# Nanobody changes at the surface of a WYL domain-containing protein

The nanobody studied here covers a patch of strands and an adjoining glycine-rich loop on a WYL domain-containing protein from Sutterellaceae. All structures and effects on binding are computed estimates that await experimental testing.

Target sequence: MVSVLEDAIRSRRVVTFHYDGLPRIVEPFLIGTTTAGRPALRGFQTGGGSQSGRVPGWHLFSLDKIVGITMTPTTFSGVRDGYNPADKGMSAIGLHV

Starting nanobody: QVQLQESGGGLVQAGGSLRLSCAASGRDFSTTDMAWFRQTPGKEREFVAAIFGKLGITLYADSVKGRLTISRGNAKNTVSLQMNVLKPDDTAVYYCAAQDEESGRGYGYWGQGTQVTVSS

Folding the sequences together gives this model.
Amino acid sequence: MVSVLEDAIRSRRVVTFHYDGLPRIVEPFLIGTTTAGRPALRGFQTGGGSQSGRVPGWHLFSLDKIVGITMTPTTFSGVRDGYNPADKGMSAIGLHV
Amino acid sequence: QVQLQESGGGLVQAGGSLRLSCAASGRDFSTTDMAWFRQTPGKEREFVAAIFGKLGITLYADSVKGRLTISRGNAKNTVSLQMNVLKPDDTAVYYCAAQDEESGRGYGYWGQGTQVTVSS
Repeated sequence: MVSVLEDAIRSRRVVTFHYDGLPRIVEPFLIGTTTAGRPALRGFQTGGGSQSGRVPGWHLFSLDKIVGITMTPTTFSGVRDGYNPADKGMSAIGLHV
Repeated sequence: QVQLQESGGGLVQAGGSLRLSCAASGRDFSTTDMAWFRQTPGKEREFVAAIFGKLGITLYADSVKGRLTISRGNAKNTVSLQMNVLKPDDTAVYYCAAQDEESGRGYGYWGQGTQVTVSS
């Protein structure tokens, strides 16, 4: 799963997965460790559903809750308003756009 | 007025096939994210299949992958769910859902559901 995310971030490819029982289509921007110590993905969700956040919009996904991740052939620009590569929600930042 | 109407449900023996259809009206849904969910009595509604955007990128629940196929239908504003190799565990009410971009909450439009019953 982490290798798929790393490849998608490097190649700027859109991913799909399900999370909290809902389908998600996401531009993956950054992986890191949250301030609570959990491995997570910061991504811009362009479609699908969400229980708590807006779609489209920025979301934080715990890696251990991501299910069925697939890299799509669709690419994204890597430029989006609201992206901060020095993500304050992370205590450690890994691979990022 | 947005409306979603499912059809194609019914009774089928295990191993059989059904094709569900969802007709959407009230606006243009040709590039709208759409999905199928299902629910059995006493359980939470579960995700089955989704189709995203103009290019029709798809996503499936693990329990149905390889057996069920979501696609946009030939008729404008339709999605279909081809259901093959059906199992008794697939028995449920199947709901079509569509993204409600105005609310910003994901799937805001829902159909009334169609019953699929798979006998052993």

Numbering runs sequentially along each chain rather than by an antibody scheme. The binder's CDR2 and framework residues F37 and F47 lie against target T16, H18 and L22 to I25, while CDR3 reaches the loop from G48 to P56. Each mutant is built from, and compared with, the best design so far, called the incumbent.

## The surface around target P23

Predicted binding strength for F52W is far lower than for the incumbent. In CDR2, the phenylalanine nestles among target T16, P23, R24, I25 and G47. With tryptophan no reliable binding mode emerges, perhaps because the larger ring does not fit there.

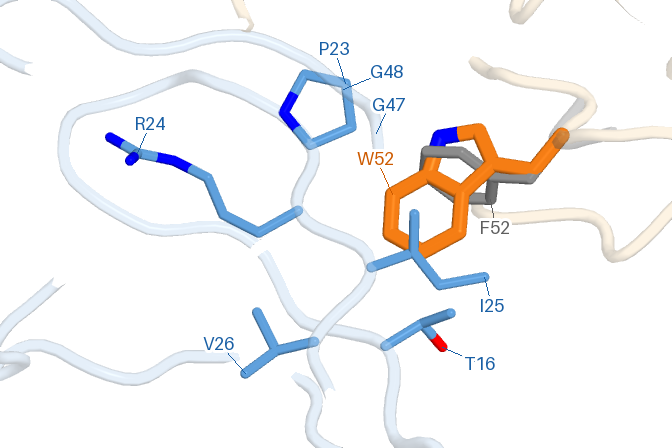
F52W overlaid on the incumbent's pose near target T16, P23 and I25, with the old side chain gray, the new one orange and target residues blue. The close-ups each come from a single predicted structure, whose polar contacts are dashed; a bond that most other predictions lack is treated as absent in the text.

The complex bearing Y107W, in CDR3, is likely looser than the incumbent's. Tryptophan meets target P23, G48 and G49 just as tyrosine does, and binder F37 gains contact with P23. Rings commonly stack well on proline and glycine, and these contacts do not explain the decline.

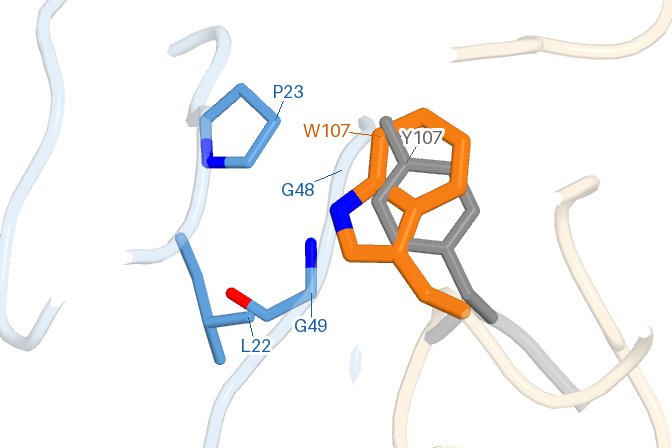
Y107W beside target P23, G48 and G49.

The L59Y/G104N mutant is predicted to lose much strength against the incumbent. Binder L59 rests on target T16, F17 and P23, and binder G104 forms a main-chain hydrogen bond with target V55. The mutant cannot be placed with confidence; either a crowded tyrosine or lost glycine flexibility could be responsible.

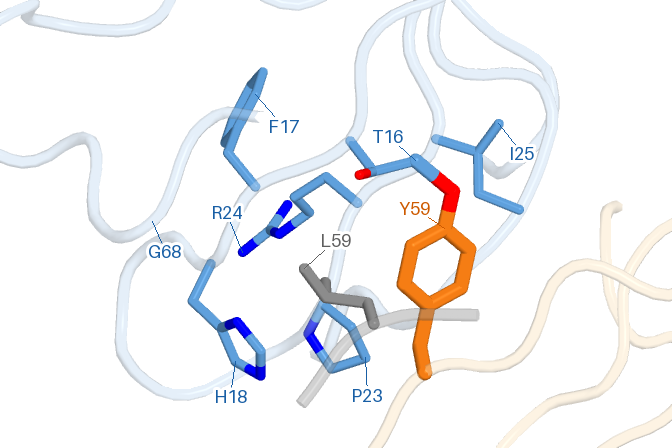
L59Y beside target T16, F17, H18 and P23.

With A50G and S103F applied, binding is presumably much reduced. Binder A50 touches target P23, while binder S103 grazes target R54. The changes remove a methyl group from the first site and add a bulky ring at the second, leaving no dependable model to separate their effects.

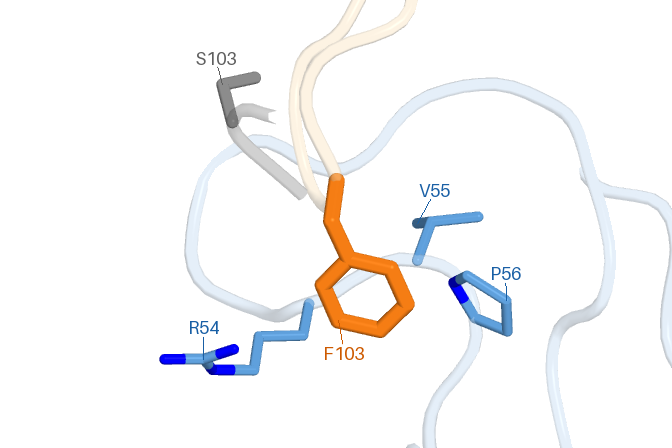
S103F near target R54, V55 and P56.

## CDR3 along the glycine-rich loop

R105I seems to help predicted binding. The arginine only brushes target S50 and S52, and the isoleucine only brushes V55. Elsewhere, binder D33 loses its hydrogen bond to the target G48 backbone, and binder F52 loses contact with target R24. The contacts do not account for the gain, though a shorter, branched residue might steady CDR3. This mutant becomes the incumbent.

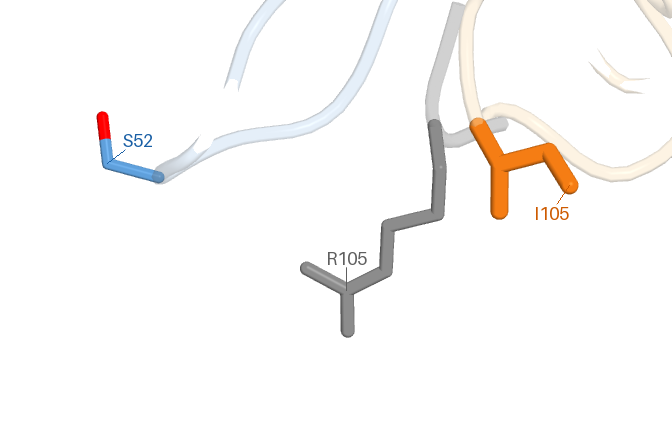
R105I near target S52.

The computed outcome of Q99H with Y107Q is negative for binding. Histidine settles against target V55, where the glutamine made light contact, but position 107 trades its packing with target P23, G48 and G49 for glancing contact with S50 and Q51. Binder D33 regains its bond and F52 adds contacts, yet the backbone hydrogen bonds from binder Y60 to target H18 and binder G104 to target V55 disappear. Those losses may outweigh the gains.

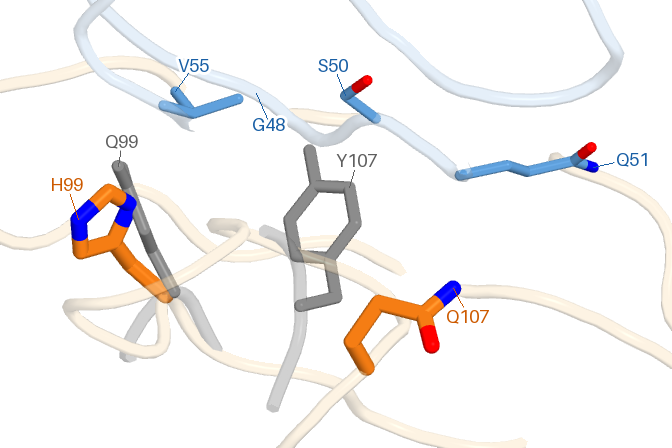
Y107Q and Q99H near target G48, S50, Q51 and V55, with the old binder overlaid on the new pose.

Binding strength for G106L seems far below the incumbent's. The glycine skims target G48 and V55, and leucine yields no credible complex. There may be no room for a side chain, or CDR3 may need backbone angles that favor glycine.

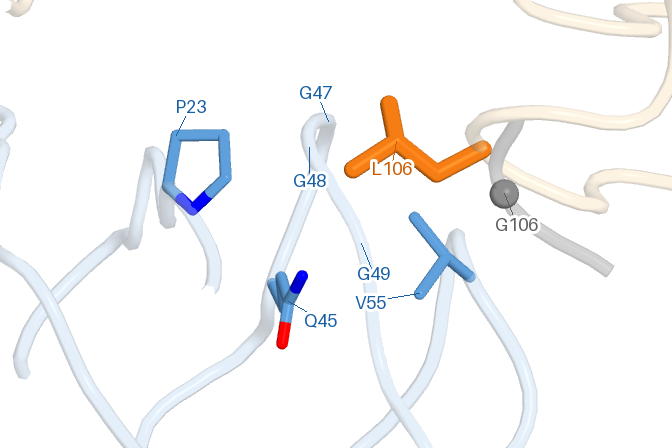
G106L overlaid on the incumbent's pose near target G48, G49 and V55.

## The strands and the base of the loop

The complex bearing F52L is likely much looser than the incumbent's. The ring lies against target T16, P23 and I25, whereas the leucine mutant finds no trustworthy placement. Since tryptophan also fares badly, the site appears to select for size and shape as well as hydrophobicity.

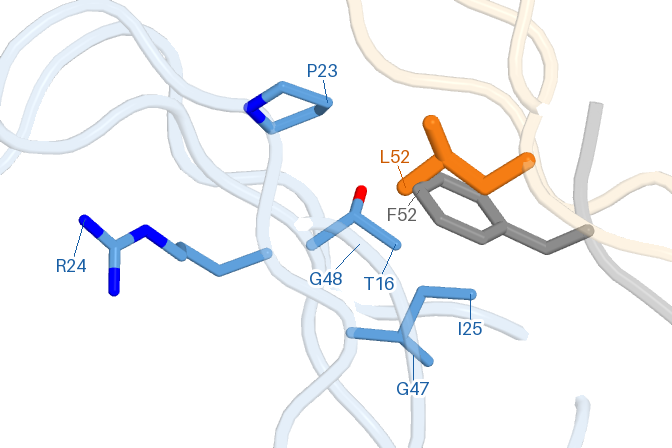
F52L beside target T16, P23 and I25.

The D33E/I57V mutant is expected to lose much of the incumbent's strength. In CDR1, D33 lightly touches target I25 and T46 to G48; in CDR2, I57 leans on target T72. Lengthening the acid and shortening the hydrophobe are both conservative, yet together they leave the pose uncertain, and neither can be singled out.

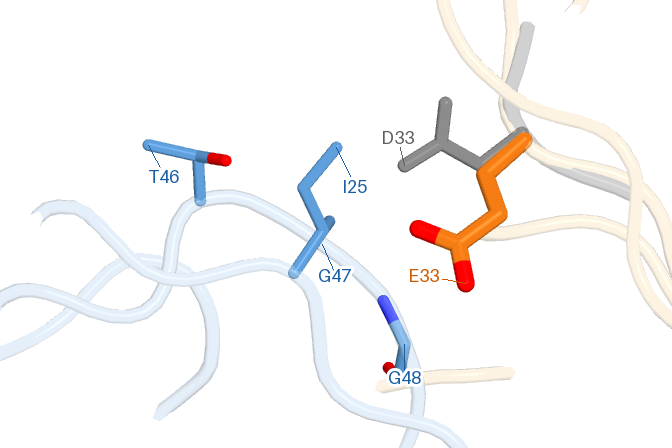
D33E overlaid on the incumbent's pose near target I25, T46, G47 and G48.

With G106I applied, binding is presumably reduced sharply. As with leucine, the glycine's close approach to target G48 and V55 gives way to an unresolved complex, again suggesting little tolerance for bulk.

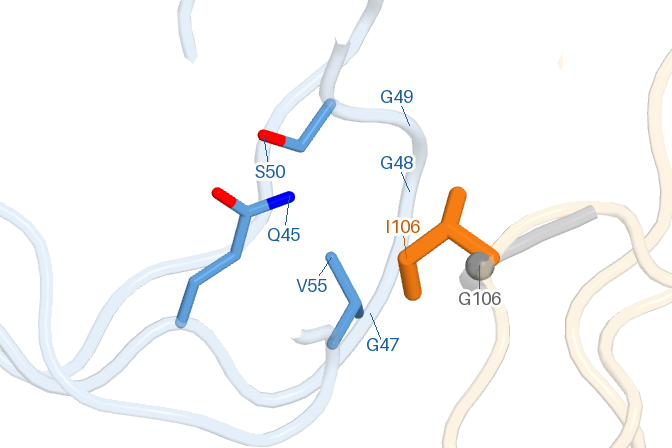
G106I overlaid on the incumbent's pose near target G48, G49 and V55.

## The rim near target T74 and P56

L55I with G56N, both in CDR2, seems to help predicted binding. Isoleucine grazes target T74 as leucine does, position 56 makes no lasting target contact in either form, and binder F52 loses contact with target P23. The contacts offer no explanation, and any effect on CDR2 shape cannot be assigned to one change. Both join R105I in the new incumbent.

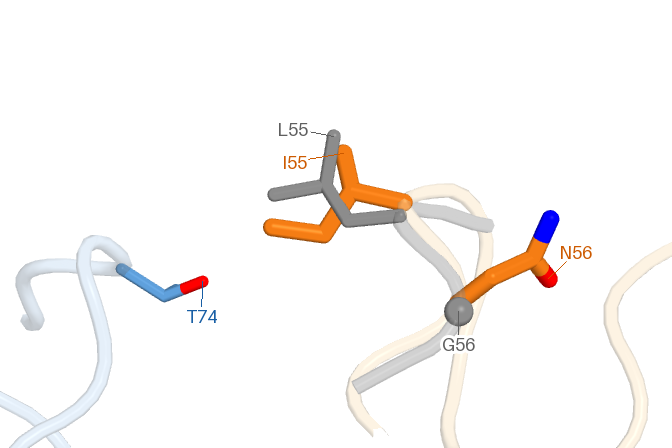
L55I and G56N near target T74.

The computed outcome of Q99F is strongly negative for binding. In this incumbent, the glutamine hydrogen-bonds to the target T46 backbone, which phenylalanine's side chain cannot do. The ring instead contacts target G48, G49 and V55, while binder D33 recovers its bond to G48 and F52 regains P23 and R24. Binder Y60 loses its bond to target H18, and binder E101 leaves target P56. The added packing apparently does not compensate.

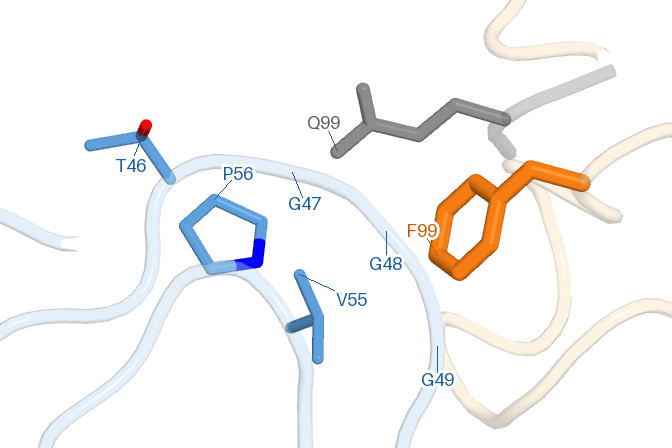
Q99F beside target T46, G48, G49 and V55.

Predicted binding strength for S103Y is far lower than for the incumbent. Serine sits at the fringe of target R54, and although tyrosine can pair with arginine, no convincing complex forms. Together with the earlier mutant containing S103F, this suggests that a ring is poorly accommodated here.

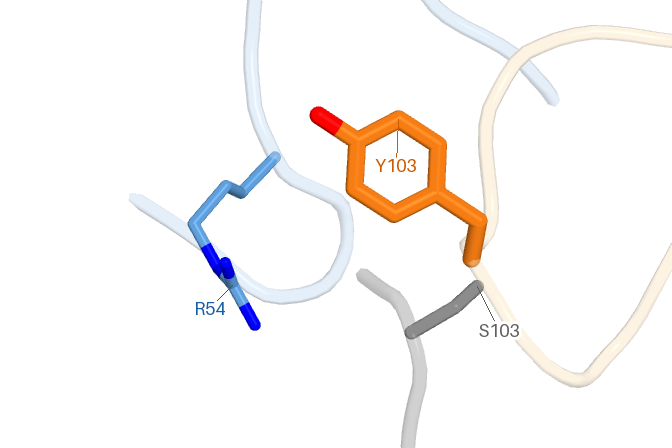
S103Y near target R54.

## Contacts flanking target I25 and G48

The complex bearing D33L and Y107L is likely far looser than the incumbent's. Leucine 33 makes firmer contact with target I25 than the aspartate does, while leucine 107 keeps target P23 and G49 but loses G48. Binder Q99 gains contact with target G47 and a bond to the G48 backbone, and binder E101 loses target P56. Removing the flat ring may be costly, but this pair alone cannot show it.

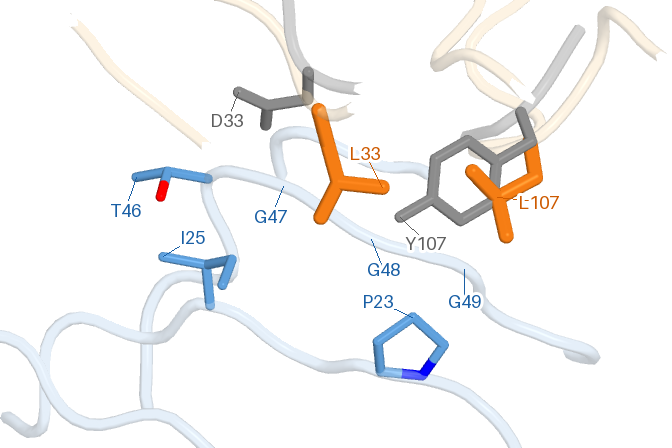
Y107L and D33L beside target P23, I25, G48 and G49.

The I57L/G106S mutant is predicted to lose much strength against the incumbent. One change alters the branching against target T72, and the other adds a small side chain beside target G48 and V55. No reliable pose results. The other position 106 mutants make serine a suspect, although I57L may contribute.

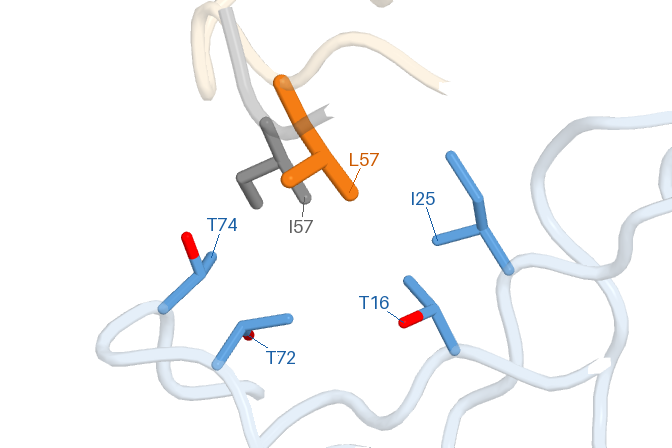
I57L near target T16, I25, T72 and T74.

With Y107L applied alone, binding is presumably greatly reduced. The binder shifts, and leucine holds no stable target contact where tyrosine covers P23, G48 and G49. The bonds from binder Y60 to target H18 and binder Q99 to target T46 vanish, as does binder E101's contact with target P56. Y107L thus does harm without D33L, suggesting that tyrosine helps set the whole orientation.

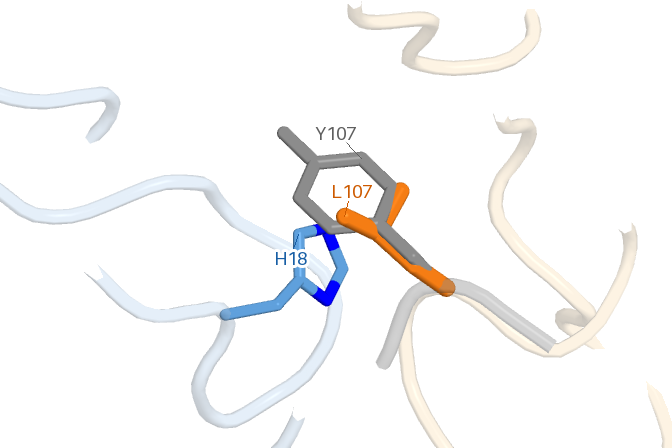
Y107L with target H18 shown and the old binder overlaid on the new pose.

F52R with G104S seems to hurt predicted binding severely. A charged side chain replaces the ring against target T16 and I25, and serine replaces the glycine bonded to target V55. Either could disrupt the interface, and the model is too uncertain to say which.

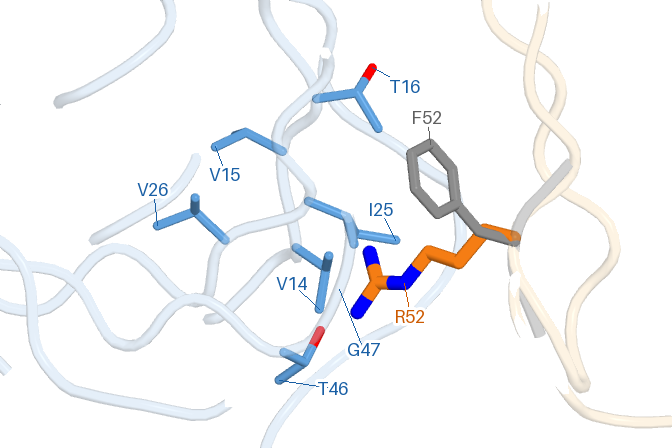
F52R overlaid on the incumbent's pose near target T16, I25 and G47.

The computed outcome of F52L, now on the background carrying L55I and G56N, is strongly negative for binding. Although the phenylalanine here rests only on target T16 and I25, leucine again gives no dependable placement, reinforcing the apparent need for that ring.

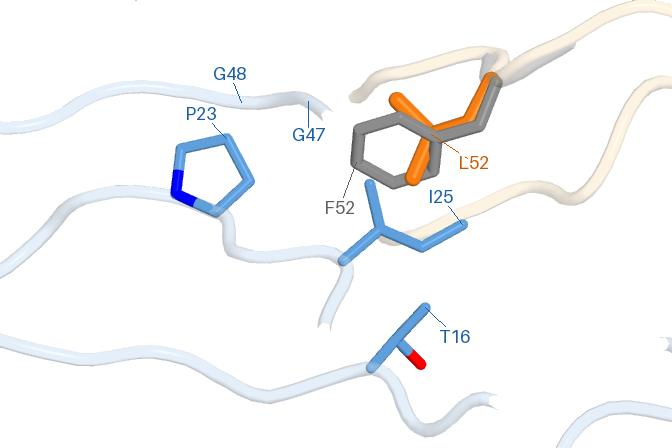
F52L overlaid on the incumbent's pose near target T16, P23 and I25.

## The interface as a whole

The best design carries L55I, G56N and R105I. It is predicted to bind far better than the starting nanobody, and its interface is modeled with confidence.

Final nanobody: QVQLQESGGGLVQAGGSLRLSCAASGRDFSTTDMAWFRQTPGKEREFVAAIFGKINITLYADSVKGRLTISRGNAKNTVSLQMNVLKPDDTAVYYCAAQDEESGIGYGYWGQGTQVTVSS

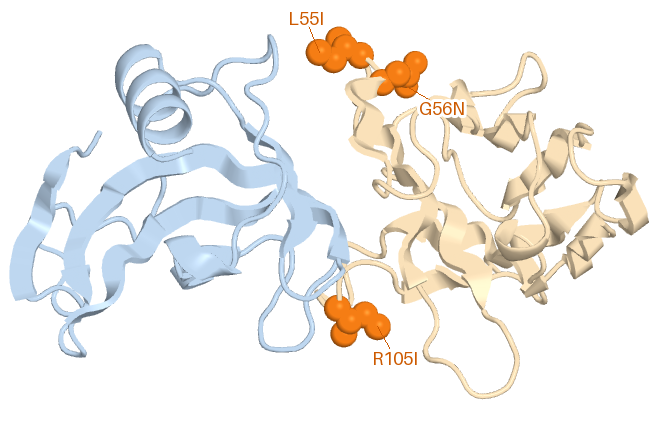
The final complex, with the target pale blue, the binder pale orange and side chains that differ from the start as orange spheres.

The predictions favor a closely fitted, largely nonpolar surface around target P23, supplied by binder F47, A50, L59 and Y107, with F37 on target L22 and I57 on target T72. The clearest preferences are phenylalanine at binder position 52, against target T16 and I25, and tyrosine at 107, across target P23, G48 and G49. Larger rings and leucine fare worse at both.

Polar anchoring relies on main-chain atoms: binder Y60 bonds to target H18, binder G104 to target V55, and binder Q99 to the target T46 backbone. Binder E101 adds contact with target P56. The models favor keeping glutamine at 99, a small residue at 103 and glycine at 106, and probably at 104, which is changed only in pairs. They disfavor added bulk at these CDR3 positions even where it creates contacts, and tolerate change best at the lightly engaged binder positions 55, 56 and 105.